User: The target is ribonuclease P protein component.

Target sequence: MSSLKKEGLSSKERLTLNKDFKRVFKEGKKIWVGRHLLIIYCPNQLGLRRLGLVVSGKIGKAVERNKVKRLLRELFRKNKELFPEGVDLIMIPHPNLKNLSYGELLELVRKNLSSGRNRNLNAEKTFA

Starting nanobody, numbered sequentially like the target: EVQLVESGGGLVQAGGSLRLSCVASGIKLNQSNVAWYRQPPGNERDWVATISLDDNYWADSVKGRFTVSRDNAKNTLYLQMNSLEPEDTATYYCWDYVTLIWGQGTLVTVSS

Predicted structure:
């Protein structure tokens, strides 16, 4: 099933290549969202944001994992302004993420990414 | 309580092999995303590998020389290191992405 396309991310917004995942793992900065989500991200040279997901078996069965993947893709797609332009991101959810509503997760992400700074003004400086 | 314990380090000549173990308690490694890091003497920890449910990712410096396997009955992840080079000398750590727990590390010394 091509569920990834049905969930609203264009192919160019998806982080799919092994080389890109390993670059983010090696060089990326880690940001923790309320003990629910790890976000690792670093600049790319593409002028757009790309998302990769790494979801553990601890989340649950495939249905539960796909629900979490859908939630994270929706968060990314609807709230791109929370993230600097030109970054690759890997999102790694904690199993307890399934206990949050979308609204609760969004509020936590806003708090942790905007840490006393305007996210649009500091994007290039933070992630150059 | 979650705990990770690395073992299997030692002194080996260049070109040799070692197998490191990461034994976990308090979590199941076969359901975890786990990283290997290494810290060369006098340097920062450097990422080596990420082992996930769906795929494995390797730093370029070790690709093709290092492999992983799991023993689920022993809750153990193995790092097989072949064709070792002096630049591989470091303390090796396993790390769990969910609990953020580090092991104590195991020292690998590769002599030329």
């Amino acid at each position: 099933m091509s569920s990834l396309k049905k969930e609203g991310l264009s192919s160019k917004e998806r982080l799919t290549l092994n080389k890109d995942f390993k670059r983010v793992f090696k060089e990326g900065k880690k940001i923790w969202v309320g003990r629910h989500l790890l976000i690792i991200y670093c600049p790319n040279q593409l002028g757009l944001r790309r998302l990769g997901l790494v979801v553990s078996g601890k989340i649950g069965k495939a249905v539960e994992r796909n629900k979490v993947k859908r939630l994270l893709r929706e968060l990314f797609r609807k709230n791109k302004e929370l993230f600097p332009e030109g970054v690759d991101l890997i999102m790694i959810p904690h199993p307890n993420l399934k206990n949050l509503s979308y609204g609760e997760l969004l509020e936590l992400v806003r708090k942790n990414l905007s840490s006393g700074r305007n996210r649009n003004l500091n994007a290039e400086k933070t992630f150059a | 309580e979650v705990q990770l314990v690395e073992s299997g380090g030692g002194l080996v000549q260049a070109g040799g092999s070692l197998r490191l173990s990461c034994v976990a308690s308090g979590i199941k490694l076969n359901q975890s995303n786990v990283a290997w890091y290494r810290q060369p003497p006098g340097n920062e920890r450097d990422w080596v590998a990420t082992i996930s449910l769906d795929d494995n990712y390797w730093a370029d410096s070790v690709k093709g020389r290092f492999t992983v396997s799991r023993d689920n009955a022993k809750n153990t992840l193995y790092l097989q290191m072949n064709s070792l080079e002096p630049e591989d000398t470091a303390t090796y750590y396993c790390w769990d992405y969910v609990t953020l727990i580090w092991g104590q590390g195991t020292l690998v010394t590769v002599s030329s």

Model: All structures and outcomes here are computed predictions, and none is confirmed by experiment.

User: What does the first step, Leu53Asn with Tyr97Ala, do to the binder?

Model: It ranks far worse than the start. Originally, Leu53 in CDR2 rests against target Arg65, and Tyr97 in CDR3 covers target Phe25, Leu38 and Ile92. The variant has no reliable pose. Both mutations remove nonpolar surface, so either could be responsible.

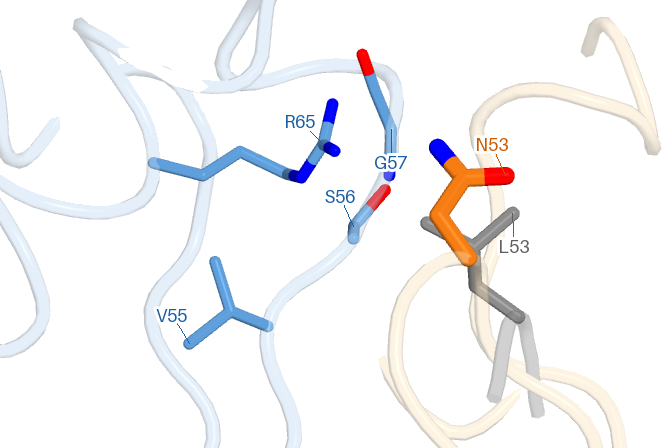
Leu53Asn near target Ser56 and Arg65, with the old side chain gray, the new one orange and target residues blue. In every panel, a dashed line is a polar contact in that particular model; only those that persist from model to model count as bonds in the text.

User: What about Tyr57Leu?

Model: Predicted binding is far weaker. This CDR2 tyrosine lies against target Asn18, Phe21 and Phe25, and with leucine the binder cannot be placed confidently. A broad ring probably suits that aromatic helix face better than a branched chain.

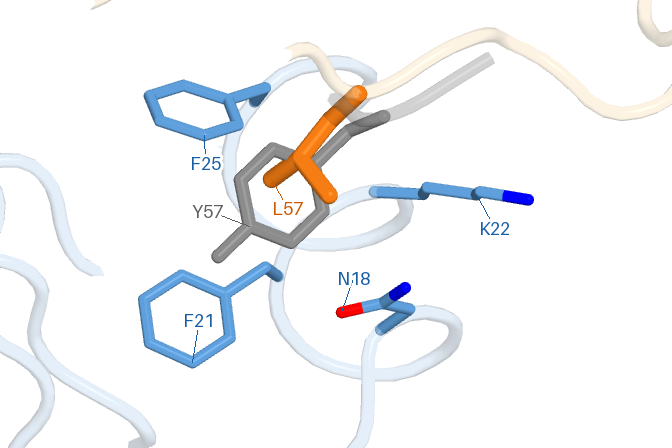
Tyr57Leu beside target Asn18, Phe21 and Phe25.

User: And Ser52Arg?

Model: The modelled interface deteriorates sharply. Ser52 in CDR2 only grazes target Val54. A long, charged arginine may not fit there, though no dependable pose shows this.

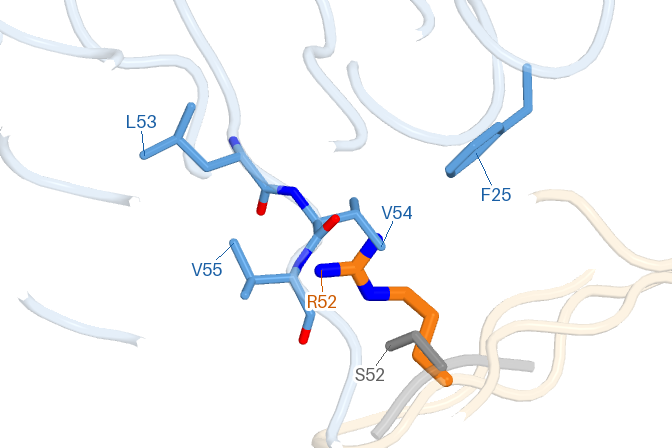
Ser52Arg overlaid on the earlier pose, near target Phe25 and Val54.

User: How does Asp54Pro with Leu100Phe fare?

Model: It ranks far worse. Asp54 in CDR2 brushes target Lys69, while Leu100 in CDR3 leans on target Trp32. The variant's placement is uncertain, and the effects of lost charge, a stiffer loop and added bulk cannot be separated.

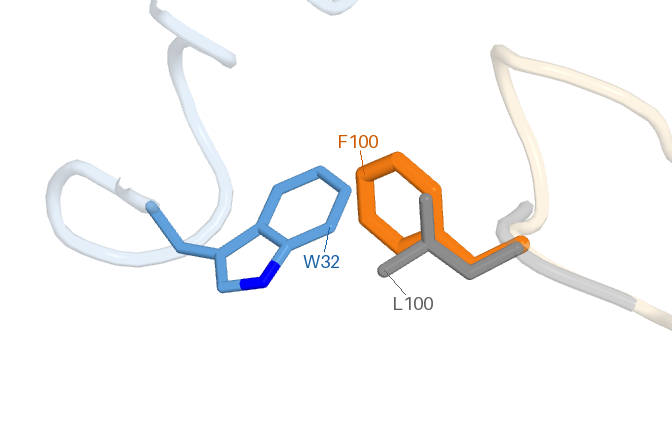
Leu100Phe overlaid on the earlier pose, beside target Trp32.

User: What about Asn33Gln with Tyr57Leu?

Model: The pair greatly underperforms in silico. Asn33 in CDR1 ordinarily touches target Ser56, but no clear pose emerges here. Tyr57Leu is damaging alone, so this says little about glutamine.

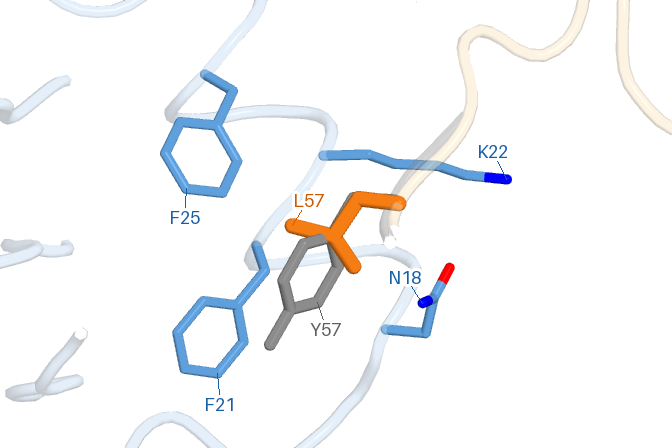
Tyr57Leu overlaid on the earlier pose, near target Phe21 and Phe25.

User: And Leu100Pro?

Model: It ranks far better and becomes the incumbent. Proline contacts target Trp32 just as leucine does, so the contacts do not explain the gain. Its ring restricts the backbone and may hold CDR3 in a favorable shape.

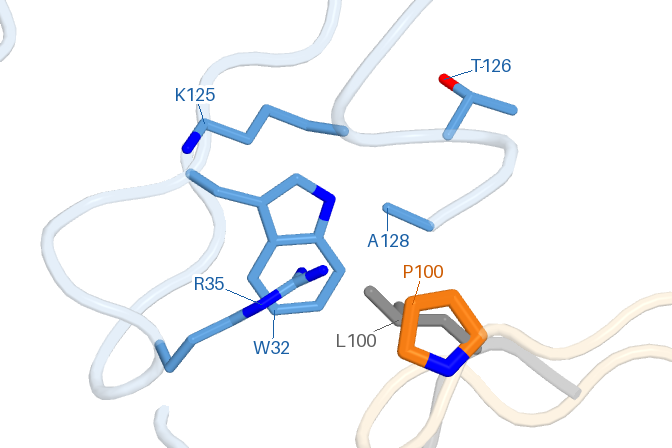
Leu100Pro near target Trp32, Arg35 and Lys125.

User: What happens with Ser32Asp and Thr99Tyr?

Model: Predicted binding is stronger, and both mutations carry forward. In the incumbent, Ser32 in CDR1 hardly reaches target Lys58, whereas aspartate settles against it and forms a salt bridge. Position 99 in CDR3 has no consistent contact before or after. The charge pairing is a plausible cause, but this step does not isolate it.

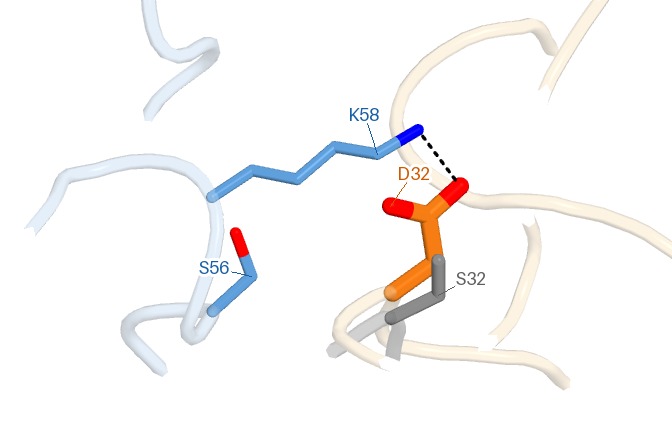
Ser32Asp beside target Ser56 and Lys58.

User: How about Thr50Trp with Leu53Thr?

Model: This ranks far worse than the new incumbent. In CDR2, Trp50 keeps threonine's contact with target Phe25 and adds Ile92, while Thr53 leaves target Arg65 to hydrogen-bond with the Gly57 backbone. Elsewhere, binder Tyr37 and Trp95 lose target Lys30, and binder Asn56 loses its backbone hydrogen bond to target Asn18. The local gains may come at the expense of the wider fit.

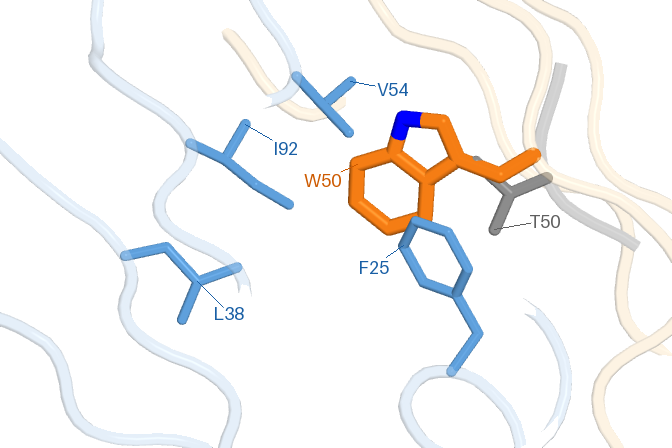
Thr50Trp among target Phe25, Leu38, Val54 and Ile92.

User: And Tyr57Leu with Trp58Tyr?

Model: Predicted binding is much weaker, with no trustworthy pose. Trp58 in CDR2 only skims target Lys22, and losing the neighboring Tyr57 ring could be explanation enough.

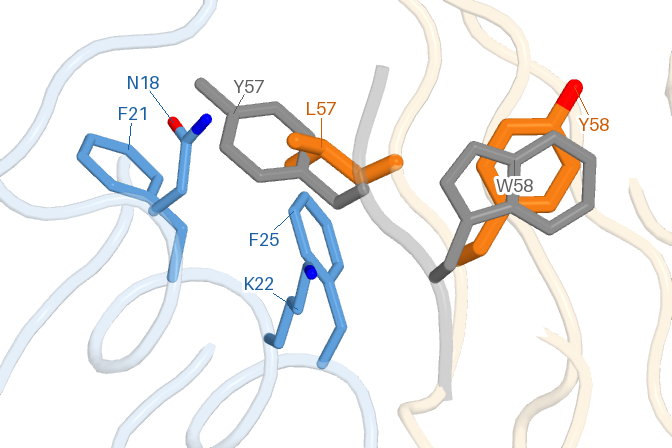
Tyr57Leu and Trp58Tyr near target Phe21, Lys22 and Phe25.

User: What does Tyr57Leu do alone on this incumbent?

Model: Again it ranks far worse. Leucine still reaches target Asn18 and Phe25 but misses Phe21. Binder Asn33 and Leu53 also lose their packing, despite new contacts from binder Gln31 and Tyr99. The tyrosine may help seat the surrounding loops.

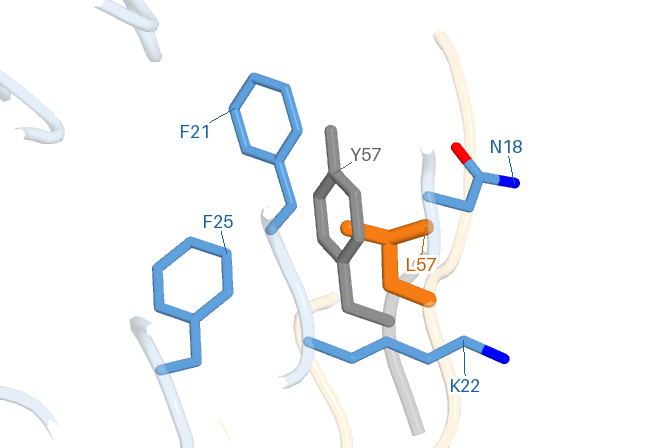
Tyr57Leu against target Asn18, Phe21, Lys22 and Phe25.

User: What about Asn33Tyr with Tyr57Trp?

Model: The modelled interface deteriorates greatly. Tyr33 spreads across target Val54, Val55 and Ser56, hydrogen-bonding to their stretch of backbone. Trp57 keeps both target phenylalanines but trades Asn18 for Lys22, and binder Leu53 and Asn56 lose their contacts. The larger rings may displace CDR2, though neither is tested alone.

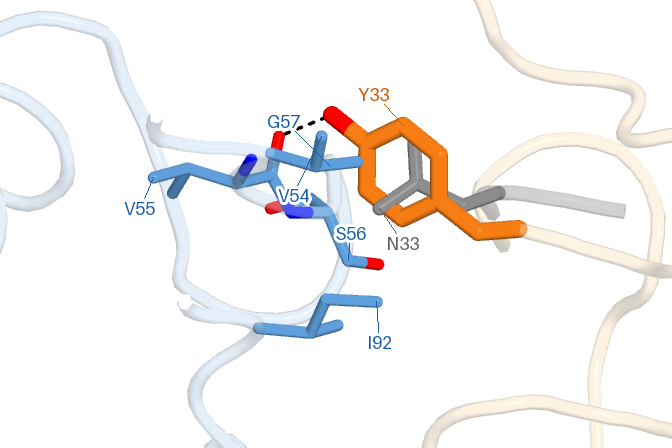
Asn33Tyr along target Val54, Val55 and Ser56.

User: And Asn33Asp with Tyr57His?

Model: It underperforms heavily in silico and yields no convincing pose. Aspartate brings charge to the position facing target Ser56, and histidine offers target Phe21 and Phe25 a smaller, more polar ring. Either might hurt.

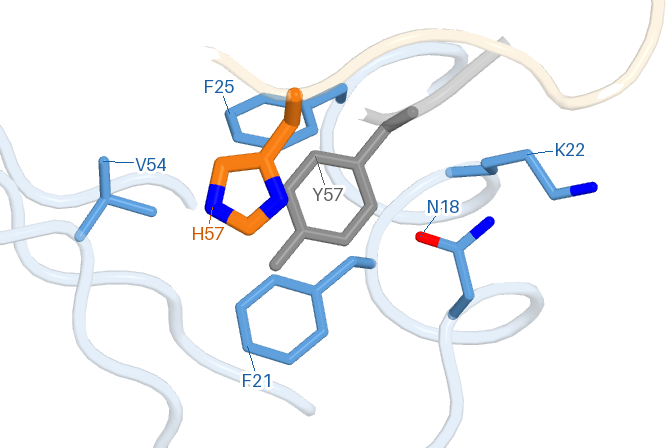
Tyr57His near target Asn18, Phe21 and Phe25.

User: How does Tyr97Ala fare by itself?

Model: Predicted binding is far weaker. Alanine retains target Ile92 but cannot reach Phe25 or Leu38. Although binder Trp95 picks up Leu38, this hydrophobic patch probably remains underfilled.

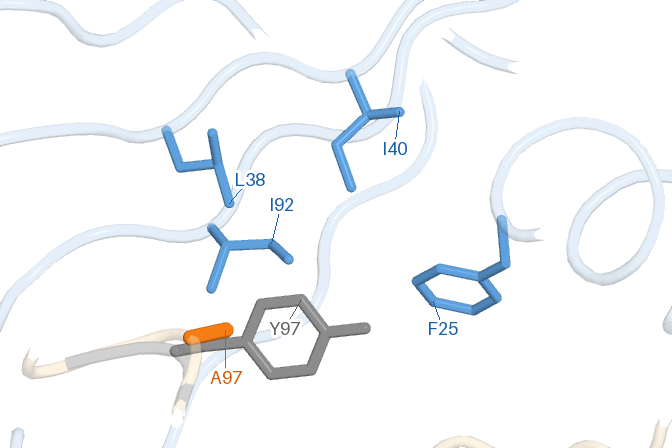
Tyr97Ala facing target Phe25, Leu38, Ile40 and Ile92.

User: And Tyr97Val?

Model: That also ranks far worse. Valine touches target Leu38 and Ile92 and makes a backbone hydrogen bond to target Trp32, but misses Phe25. The pose shifts, and binder Val98 loses target Pro95. Hydrophobicity without tyrosine's reach seems insufficient.

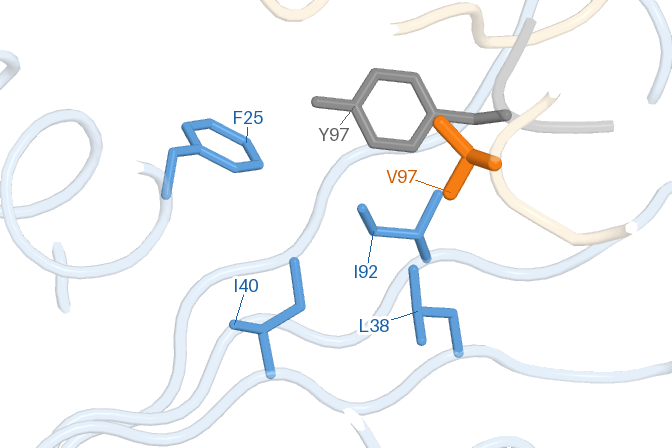
Tyr97Val facing target Phe25, Leu38, Ile40 and Ile92.

User: What about Gln31Asp with Tyr57Met?

Model: The modelled interface deteriorates severely. Gln31 in CDR1 shares a backbone hydrogen bond with target Gly57, which aspartate only brushes. Met57 keeps target Phe21 and Phe25 but exchanges Asn18 for Lys22, and binder Leu53, Asn56 and Tyr97 lose contacts. Either mutation could contribute.

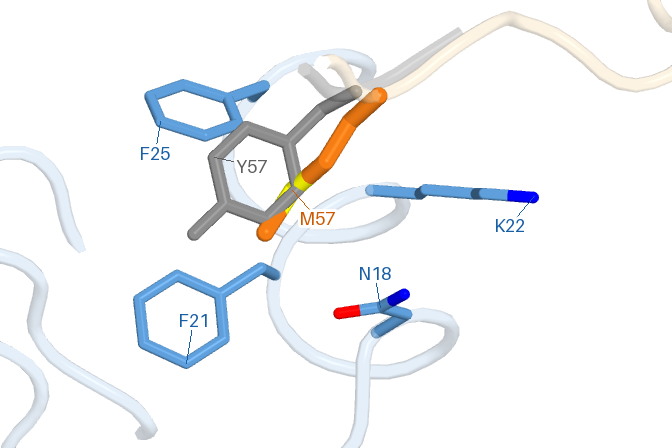
Tyr57Met beside target Phe21, Lys22 and Phe25.

User: And Asn33Arg?

Model: It ranks far worse, and its placement is unresolved. The space beside target Ser56 that holds asparagine may be too tight for a long, charged side chain.

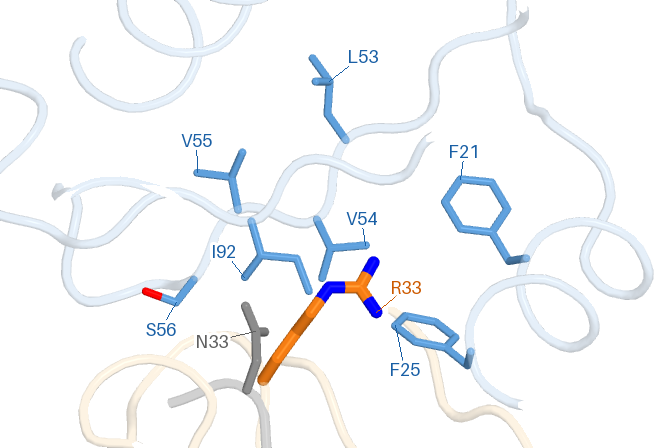
Asn33Arg overlaid on the earlier pose, near target Val54, Ser56 and Ile92.

User: What does Pro100Phe do?

Model: Predicted binding becomes much weaker. Phenylalanine still meets target Trp32, but binder Tyr37 and Trp95 lose target Lys30, and binder Tyr97 loses target Phe25. This fits the idea that proline acts through loop shape.

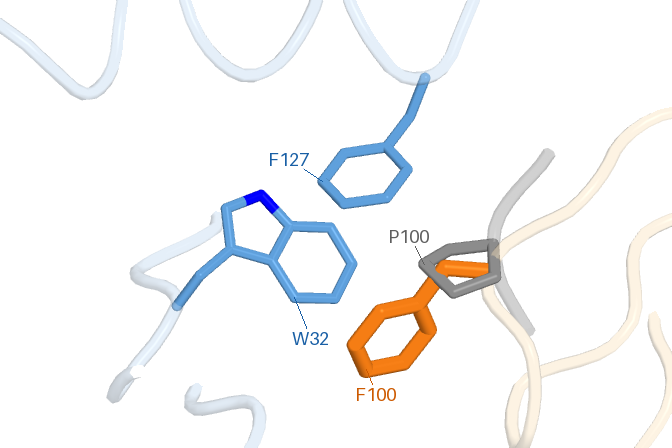
Pro100Phe near target Trp32 and Phe127.

User: How about Leu53Ile with Asp55Ser?

Model: The pair underperforms by a wide margin in silico. Ile53 gives up target Arg65 and merely grazes Val55 and Gly57. Ser55 lacks aspartate's hydrogen bond to target Asn18, and binder Asn56 loses its own. Altered branching or the shorter polar side chain may loosen CDR2.

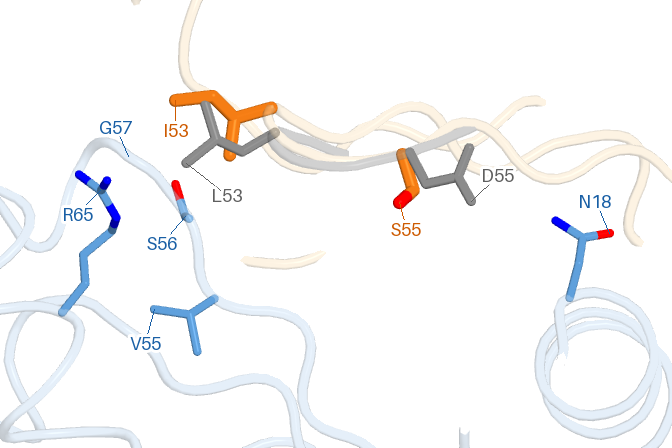
Leu53Ile and Asp55Ser near target Asn18, Gly57 and Arg65.

User: And Asn33Val with Val98Leu?

Model: The modelled interface improves, and both mutations are kept. Val33 retains target Ser56 and adds the nonpolar Val54 and Ile92. Leu98 in CDR3 keeps target His94 and trades Pro95 for Trp32. Binder Tyr57 gains target Lys22 and binder Tyr97 gains Ile40, while binder Asn56 and Trp95 release target Asn18 and Trp32 respectively. Better hydrophobic packing is a likely reason, but the credit belongs to the pair.

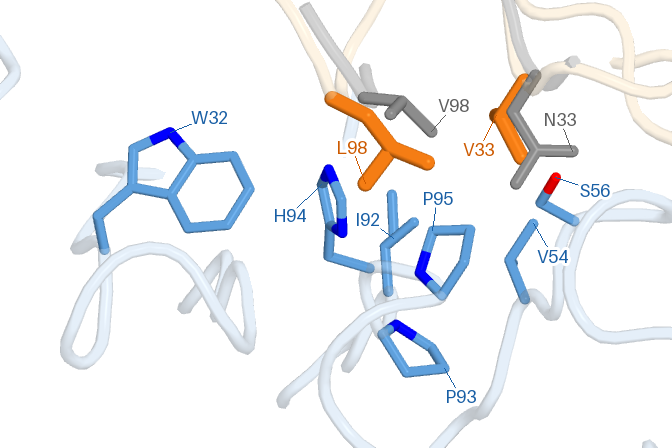
Val98Leu and Asn33Val among target Trp32, Val54, Ile92 and His94.

User: Which design is best overall?

Model: The one carrying Ser32Asp, Asn33Val, Val98Leu, Thr99Tyr and Leu100Pro. It ranks far better than the start, with a confidently predicted interface.

Its sequence: EVQLVESGGGLVQAGGSLRLSCVASGIKLNQDVVAWYRQPPGNERDWVATISLDDNYWADSVKGRFTVSRDNAKNTLYLQMNSLEPEDTATYYCWDYLYPIWGQGTLVTVSS

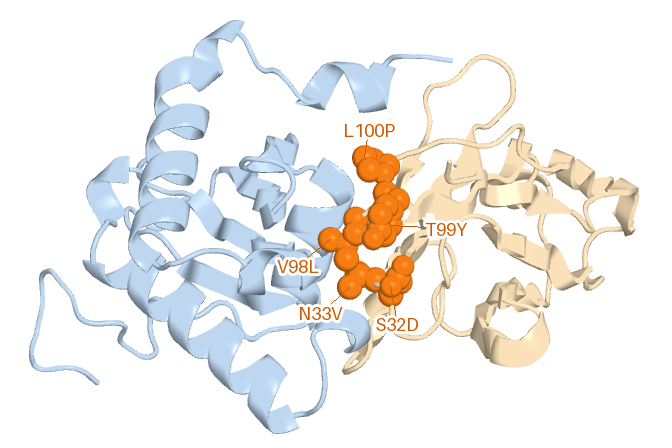
The final complex, with the target pale blue, the binder pale orange and the mutated side chains as orange spheres.

User: What does this target want from a binder?

Model: The predictions favor tyrosines at binder positions 57 and 97, the first on the target helix bearing Phe21 and Phe25, the second spanning target Phe25, Leu38, Ile40 and Ile92. Proline is preferred at binder position 100, probably for its shape. On the evidence of paired mutations, a compact hydrophobic residue suits position 33, leucine suits 98, and aspartate at 32 complements target Lys58.

Around this core, the best model keeps binder Leu53 on target Arg65 and framework Trp47 on the helix. Binder Asp46 and Asp60 pair with target Lys26 and Lys22, though no step tests the framework.

The predictions argue against replacing either key tyrosine, placing arginine at 33 or 52, or using phenylalanine at 100. They also caution against bulk that gains local contacts while giving up established ones.